Engineer: The target is the Na+-translocating membrane potential-generating system MpsC domain-containing protein from Peptococcaceae.

Target sequence: MSSRKERTAGDDYLGDVKQEIIRCYNQVNQRIFNIGTKWVKVELSDHYIFVIAKHRRVAGNAIVDQKLPILSRMVDVVLLDEFKESLNIELSRQLNLDIETVLKDYDPLTELAGTLIVLNKPL

Starting nanobody, numbered sequentially: QVQLVESGGGLVQSGDSLRLSCTASGRIGRIFDMGWYRQAPGKRRELVADISVVGRTKYADSVKGRFTISRDNTKDTVYLQMNSLKPEDTAVYYCNALVGLDLEEYWGKGTQVTVSS

A model of the two together, with the target as the first chain:
Amino acid sequence: MSSRKERTAGDDYLGDVKQEIIRCYNQVNQRIFNIGTKWVKVELSDHYIFVIAKHRRVAGNAIVDQKLPILSRMVDVVLLDEFKESLNIELSRQLNLDIETVLKDYDPLTELAGTLIVLNKPL
Amino acid sequence: QVQLVESGGGLVQSGDSLRLSCTASGRIGRIFDMGWYRQAPGKRRELVADISVVGRTKYADSVKGRFTISRDNTKDTVYLQMNSLKPEDTAVYYCNALVGLDLEEYWGKGTQVTVSS
């Protein structure tokens, strides 16, 4: 086996990047929402990083949810905005990415979260 | 399209140190891996060390503990610090990079390292 074939056969360079993205996602998710994920999948494209994850809905404070539902929803929005900003910062730092924007949505019926990271330069 | 330019080679004595640098230039996607190979006369080109974009390193057994690879992603530059050099390290050292999602491979022209006893 040549040195070049040994290097290629034993390495998953794109997988390394996906693993780092997953690590960043889970770290930010835990910090902002204090909840783990059941799984996280990453797809890479030239200008896009797509992250799909499955996790339970973030539990609110039951008293606040019942007595001040509008405030509870406002908290959810703030936490989502904080997640997007924190993920942008963390990924930019760890992978030196030039991120244009982070888009995110969550479906509580399927417990799926989708995150689209749009890059200014190709990955 | 990517050009790799090595520097830092030379003639040194056994036990000395050298630091190699390799800078990538050109317009392209992300460099997923950079590394160093070497080829001595009459021998096959062999991996010396490489480092991925996330900092994972690999070293040939013959250089572990003596050589250190590092990377500056903001400058697209890889460094090889070679300590405790031996005559057996004499070779042309080539820079190598894997670029873009297709992991296209690029080679430098090489820099000579000669270690006298």

Analyst: All structures and mutation effects here are computed predictions, not measurements.

Engineer: Is the V54R mutant a stronger or weaker binder than the starting design?

Analyst: Far weaker, as predicted. V54 in CDR2 rests against the target's helical D16 and E20. Arginine might seem to suit those acids, but the mutant has no reliable pose, so the spot may need a compact side chain.

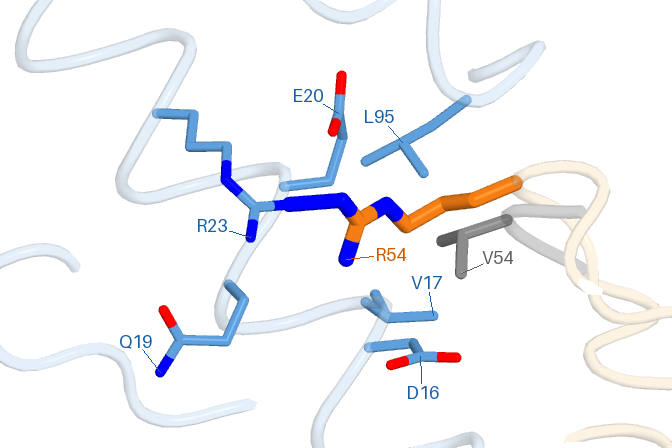
V54R near target D16, V17 and E20, with the old side chain gray, the new one orange and target residues blue. Only one of the repeated predictions is pictured each time, with dashes for its possible hydrogen bonds; the text goes by what most predictions agree on, which may be fewer bonds.

Engineer: Is F32Y with D102S better, worse or the same for binding?

Analyst: Better in the prediction, and it becomes the baseline. In CDR1, F32 lies against target Y13, L14 and V17; tyrosine keeps the last two and reaches L123 instead of Y13. In CDR3, D102 has no stable contact, while serine grazes target R4. The binder's R30 loses its hydrogen bond to the target's N96 backbone. Neither mutation can be credited alone.

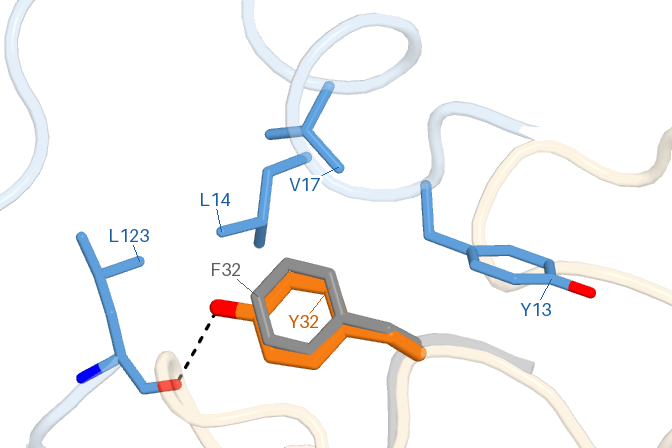
F32Y with target Y13, L14, V17 and L123.

Engineer: Briefly: R56F, N96Q, L101I and binding?

Analyst: They are predicted to impair it severely. In the baseline, CDR2's R56 forms a salt bridge with target D16, CDR3's N96 hydrogen-bonds to target R7, and L101 nestles against target L14, L44, S45 and L123. Phenylalanine cannot make that bridge, but with three changes and no dependable pose, the cause stays open.

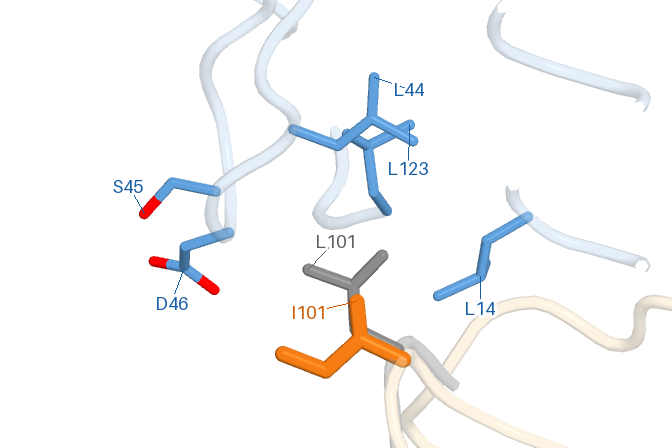
L101I overlaid on the baseline pose, near target L14, L44, S45 and L123.

Engineer: Do V53S, G100S and L101F make a stronger or weaker binder?

Analyst: Much weaker, computationally, with no convincing placement. V53 in CDR2 only brushes target V17, and G100 in CDR3 brushes L123. A phenyl ring could crowd the patch that L101 occupies, though the serines may also matter.

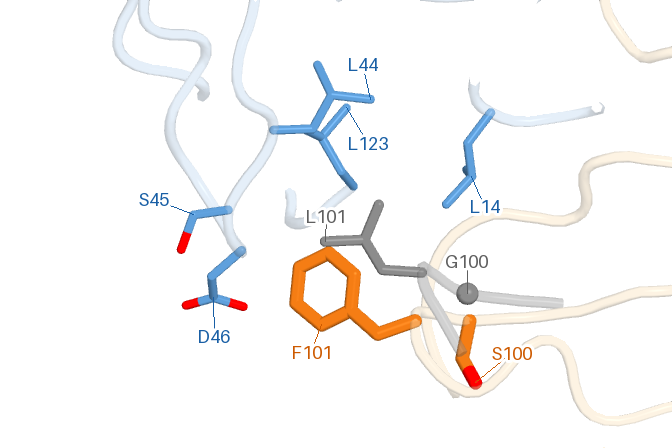
L101F and G100S overlaid on the baseline pose, near target L14, L44 and L123.

Engineer: Is K58V better, worse or the same?

Analyst: Far worse for predicted binding. K58 in CDR2 pairs with target D11, whereas the short, neutral valine makes no lasting contact. The binder's V54 also loses target V17, and new polar links to target R4 and D16 do not compensate. The charge pair probably matters here.

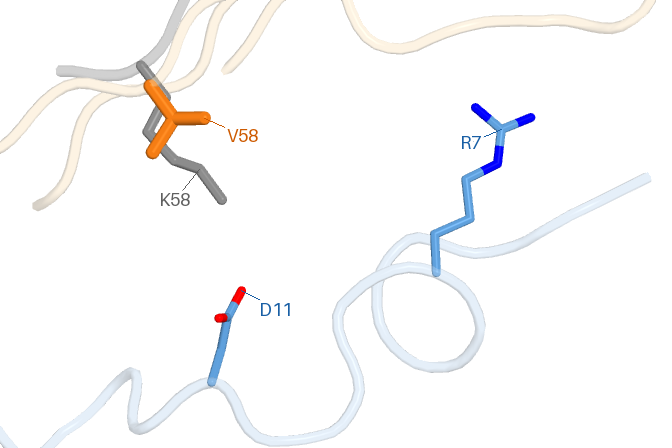
K58V with target R7 and D11.

Engineer: What does L98Y do to binding?

Analyst: It is expected to impair it badly. L98 in CDR3 sits against target R7 and Y13. With tyrosine the complex has no trustworthy pose, perhaps because the ring fits that space poorly.

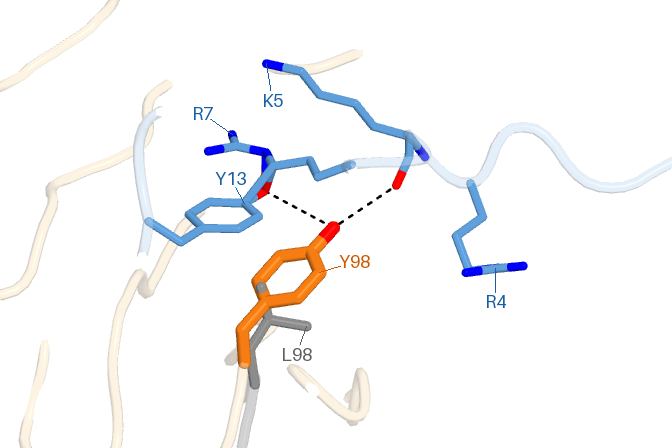
L98Y with target R7 and Y13.

Engineer: Is the L98V, L103V mutant stronger or weaker?

Analyst: Far weaker as modelled, and its position is unresolved. L103, also in CDR3, touches target Y13 and L14, and its backbone hydrogen-bonds to R4. Shortening both leucines plausibly removes nonpolar contact around Y13.

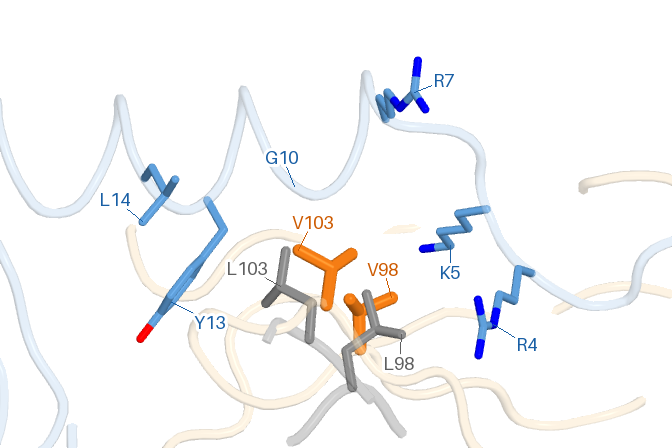
L103V and L98V with target R4, R7, Y13 and L14.

Engineer: Is D50N with L98I better, worse or the same?

Analyst: Much worse in the prediction, again without a firm pose. D50 in CDR2 forms a salt bridge with target R7 but lies near the like-charged D11. Asparagine would remove both attraction and repulsion, while isoleucine moves leucine's branch toward the backbone. Either could be responsible.

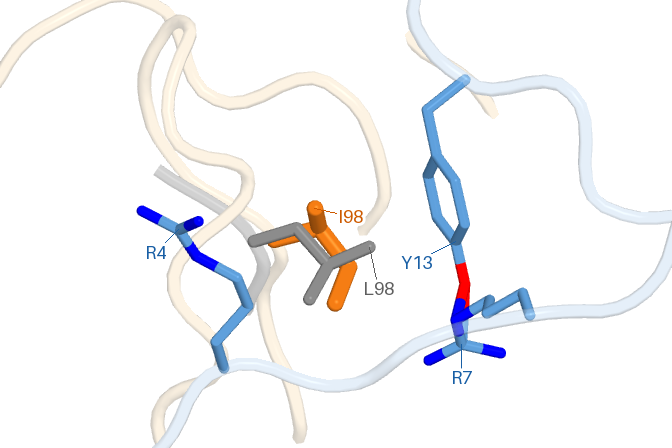
L98I with target R4, R7 and Y13.

Engineer: And L98T and binding?

Analyst: Predicted binding is sharply impaired, and no clear pose emerges. Threonine is shorter and more polar than leucine. Since both larger and smaller replacements fare badly, leucine's particular shape seems to suit target R7 and Y13.

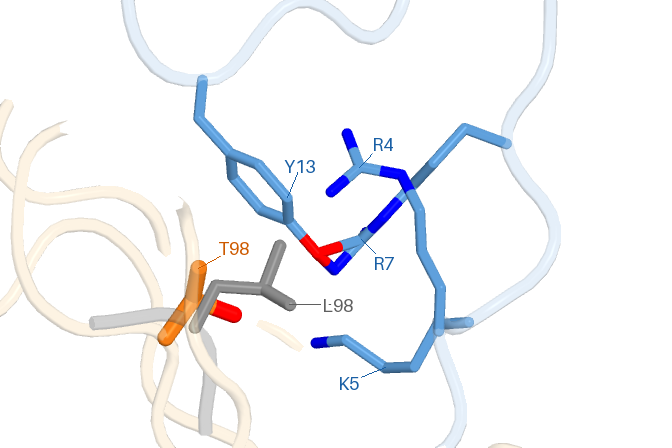
L98T with target R7 and Y13.

Engineer: Do D50L, N96G and L101I give a stronger or weaker binder?

Analyst: Weaker, by the prediction. The binder's positions 50 and 96 both let go of target R7, and the pose shifts. I101 keeps target L14, L44 and S45 but trades L123 for D46, while the binder's Y32 leaves V17 and L123 for Y13. Losing the polar hold on R7 may contribute.

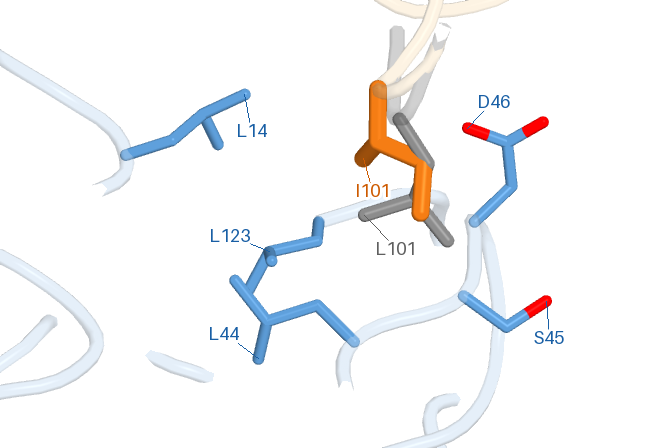
L101I with target L14, L44, S45, D46 and L123.

Engineer: Is R30T better, worse or the same?

Analyst: Better for computed binding, so it joins the baseline. R30 in CDR1 hydrogen-bonds to the target's L95 backbone and leans on L123. T30 instead bonds backbone to backbone with L123, and the backbone of framework N73 gains a hydrogen bond to target N96. A shorter side chain may let CDR1 settle against the target's tail.

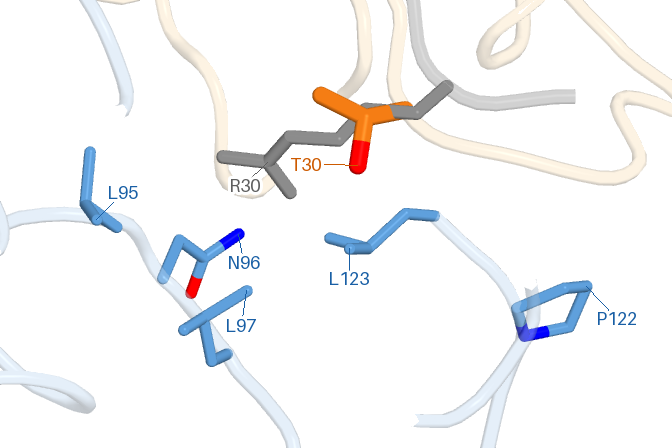
R30T with target L95, N96, P122 and L123.

Engineer: Briefly: G29S, D33R, K58R and binding?

Analyst: They impair it in the model. Position 29 in CDR1 still just skims target P122 and L123, and R58 keeps the D11 bridge. D33, also in CDR1, pairs with target R7; arginine gives that up and hydrogen-bonds to Y13, while framework Y37 loses touch with R7. A positive charge near R7 is a plausible culprit, though it is not isolated.

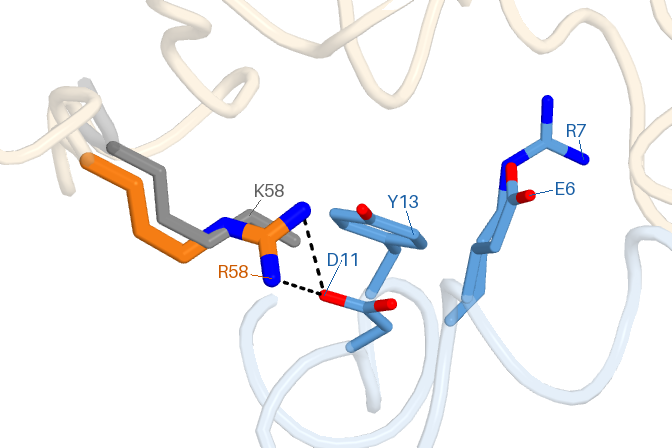
K58R with target R7, D11 and Y13.

Engineer: Is L98H with L103I stronger or weaker?

Analyst: Predicted to be far weaker. Both positions still touch target Y13, I103 adds L14, and the binder's Y32 gains Y13. The pose shifts, but the contacts do not explain the drop.

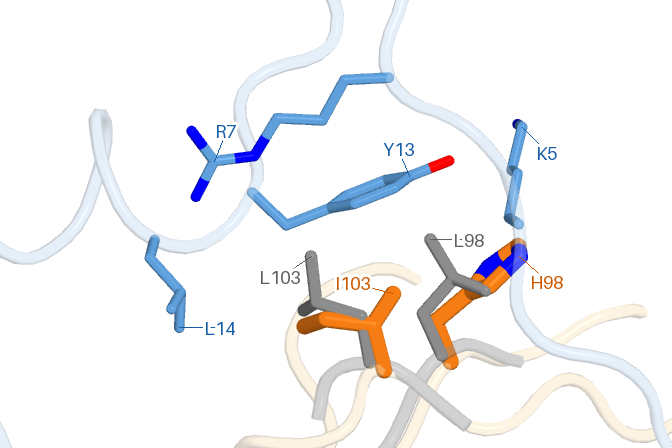
L103I and L98H with target R7, Y13 and L14.

Engineer: Is T30N with R56H better, worse or the same?

Analyst: About the same in predicted binding, so the baseline stays. N30 preserves the backbone bond with target L123, and H56 replaces the D16 salt bridge with a hydrogen bond and close contact. The binder's D33, Y37 and D50 also pick up target K5, without a net gain.

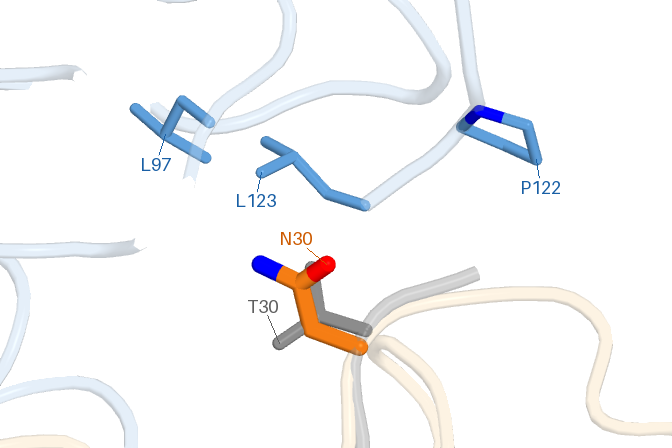
T30N with target P122 and L123.

Engineer: What about D33A, V53I, R56K and binding?

Analyst: They are predicted to improve it, and all three carry forward. A33 gives up the bridge to target R7 but stays against Y13. I53 lightly touches target Q94 and L95 as well as V17, and K56 keeps the D16 bridge. The binder's D50 gains a hydrogen bond to Y13, and T30 adds one to the P122 backbone while contacting L123. The bridge from position 33 is thus dispensable in this combination, though no single mutation earns the credit.

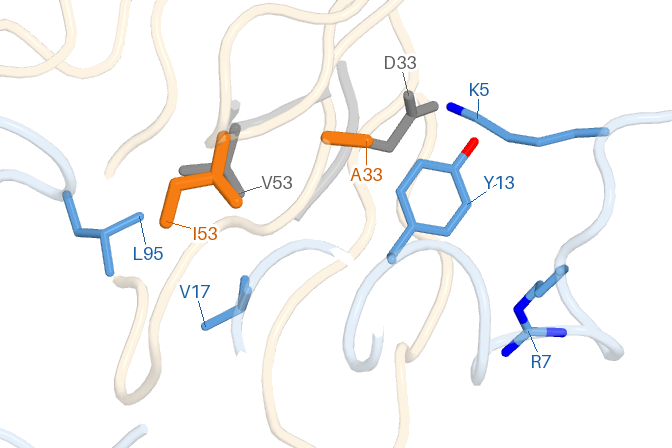
D33A and V53I with target R7, Y13, V17 and L95.

Engineer: Is the E104D mutant stronger or weaker?

Analyst: Neither; it is modelled about on par, and the baseline stands. Neither acid at this CDR3 position holds a contact with the target, which likely explains the indifference.

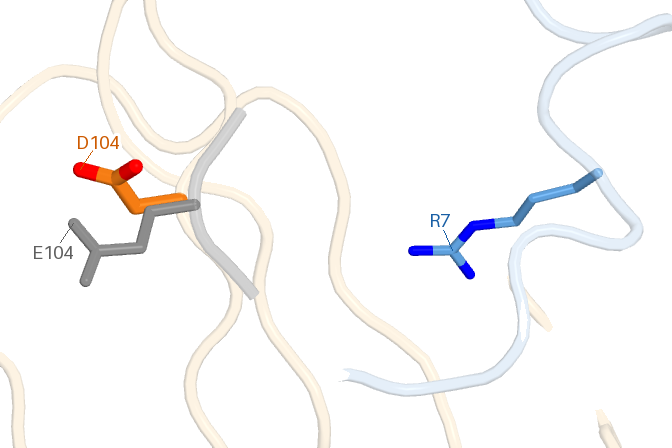
E104D with target R7.

Engineer: Is G29P better, worse or the same?

Analyst: About the same, as computed, so it is not kept. Glycine skims target P122 and L123, whereas proline rests on P122. The binder's D50 gains contact with target R7, and K58 bonds to the E6 backbone, but these additions bring no clear benefit.

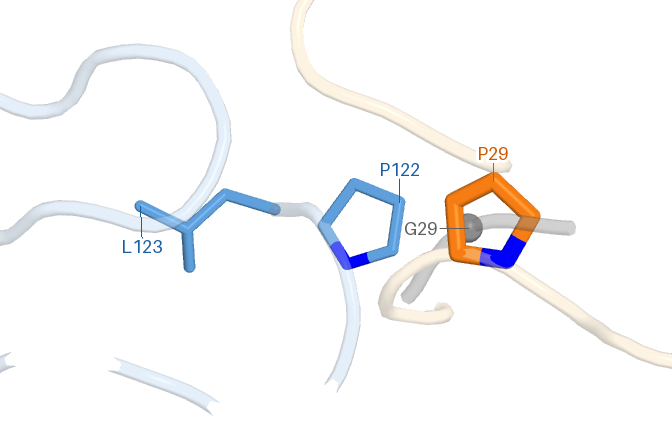
G29P with target P122 and L123.

Engineer: Which design is best overall?

Analyst: The one carrying R30T, F32Y, D33A, V53I, R56K and D102S. It is predicted to bind far better than the start, with moderate confidence in the interface.

Its sequence: QVQLVESGGGLVQSGDSLRLSCTASGRIGTIYAMGWYRQAPGKRRELVADISIVGKTKYADSVKGRFTISRDNTKDTVYLQMNSLKPEDTAVYYCNALVGLSLEEYWGKGTQVTVSS

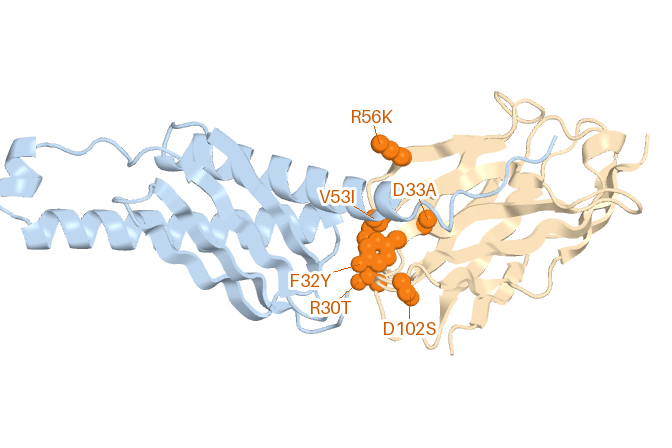
The final complex, with the target pale blue, the binder pale orange and side chains that differ from the start as orange spheres.

Engineer: What does this target want from a binder?

Analyst: The predictions favor mostly nonpolar coverage of the target's Y13, L14 and V17 helix and its neighbors: leucines at binder positions 98, 101 and 103, tyrosine at 32, and compact valine at 54. They favor a short polar residue at 30, whose backbone pairs with target L123, and a hydrogen-bond donor at 56 for target D16, lysine in the best design. That design also keeps D50, bonded to target Y13, and K58, although the D11 bridge is not among its final contacts.

They argue against replacing L98, arginine at 54 and valine at 58. From combined mutations only, they also caution against changing L101 or L103, phenylalanine at 56, arginine at 33, and removing the polar side chains at binder positions 50 and 96 together.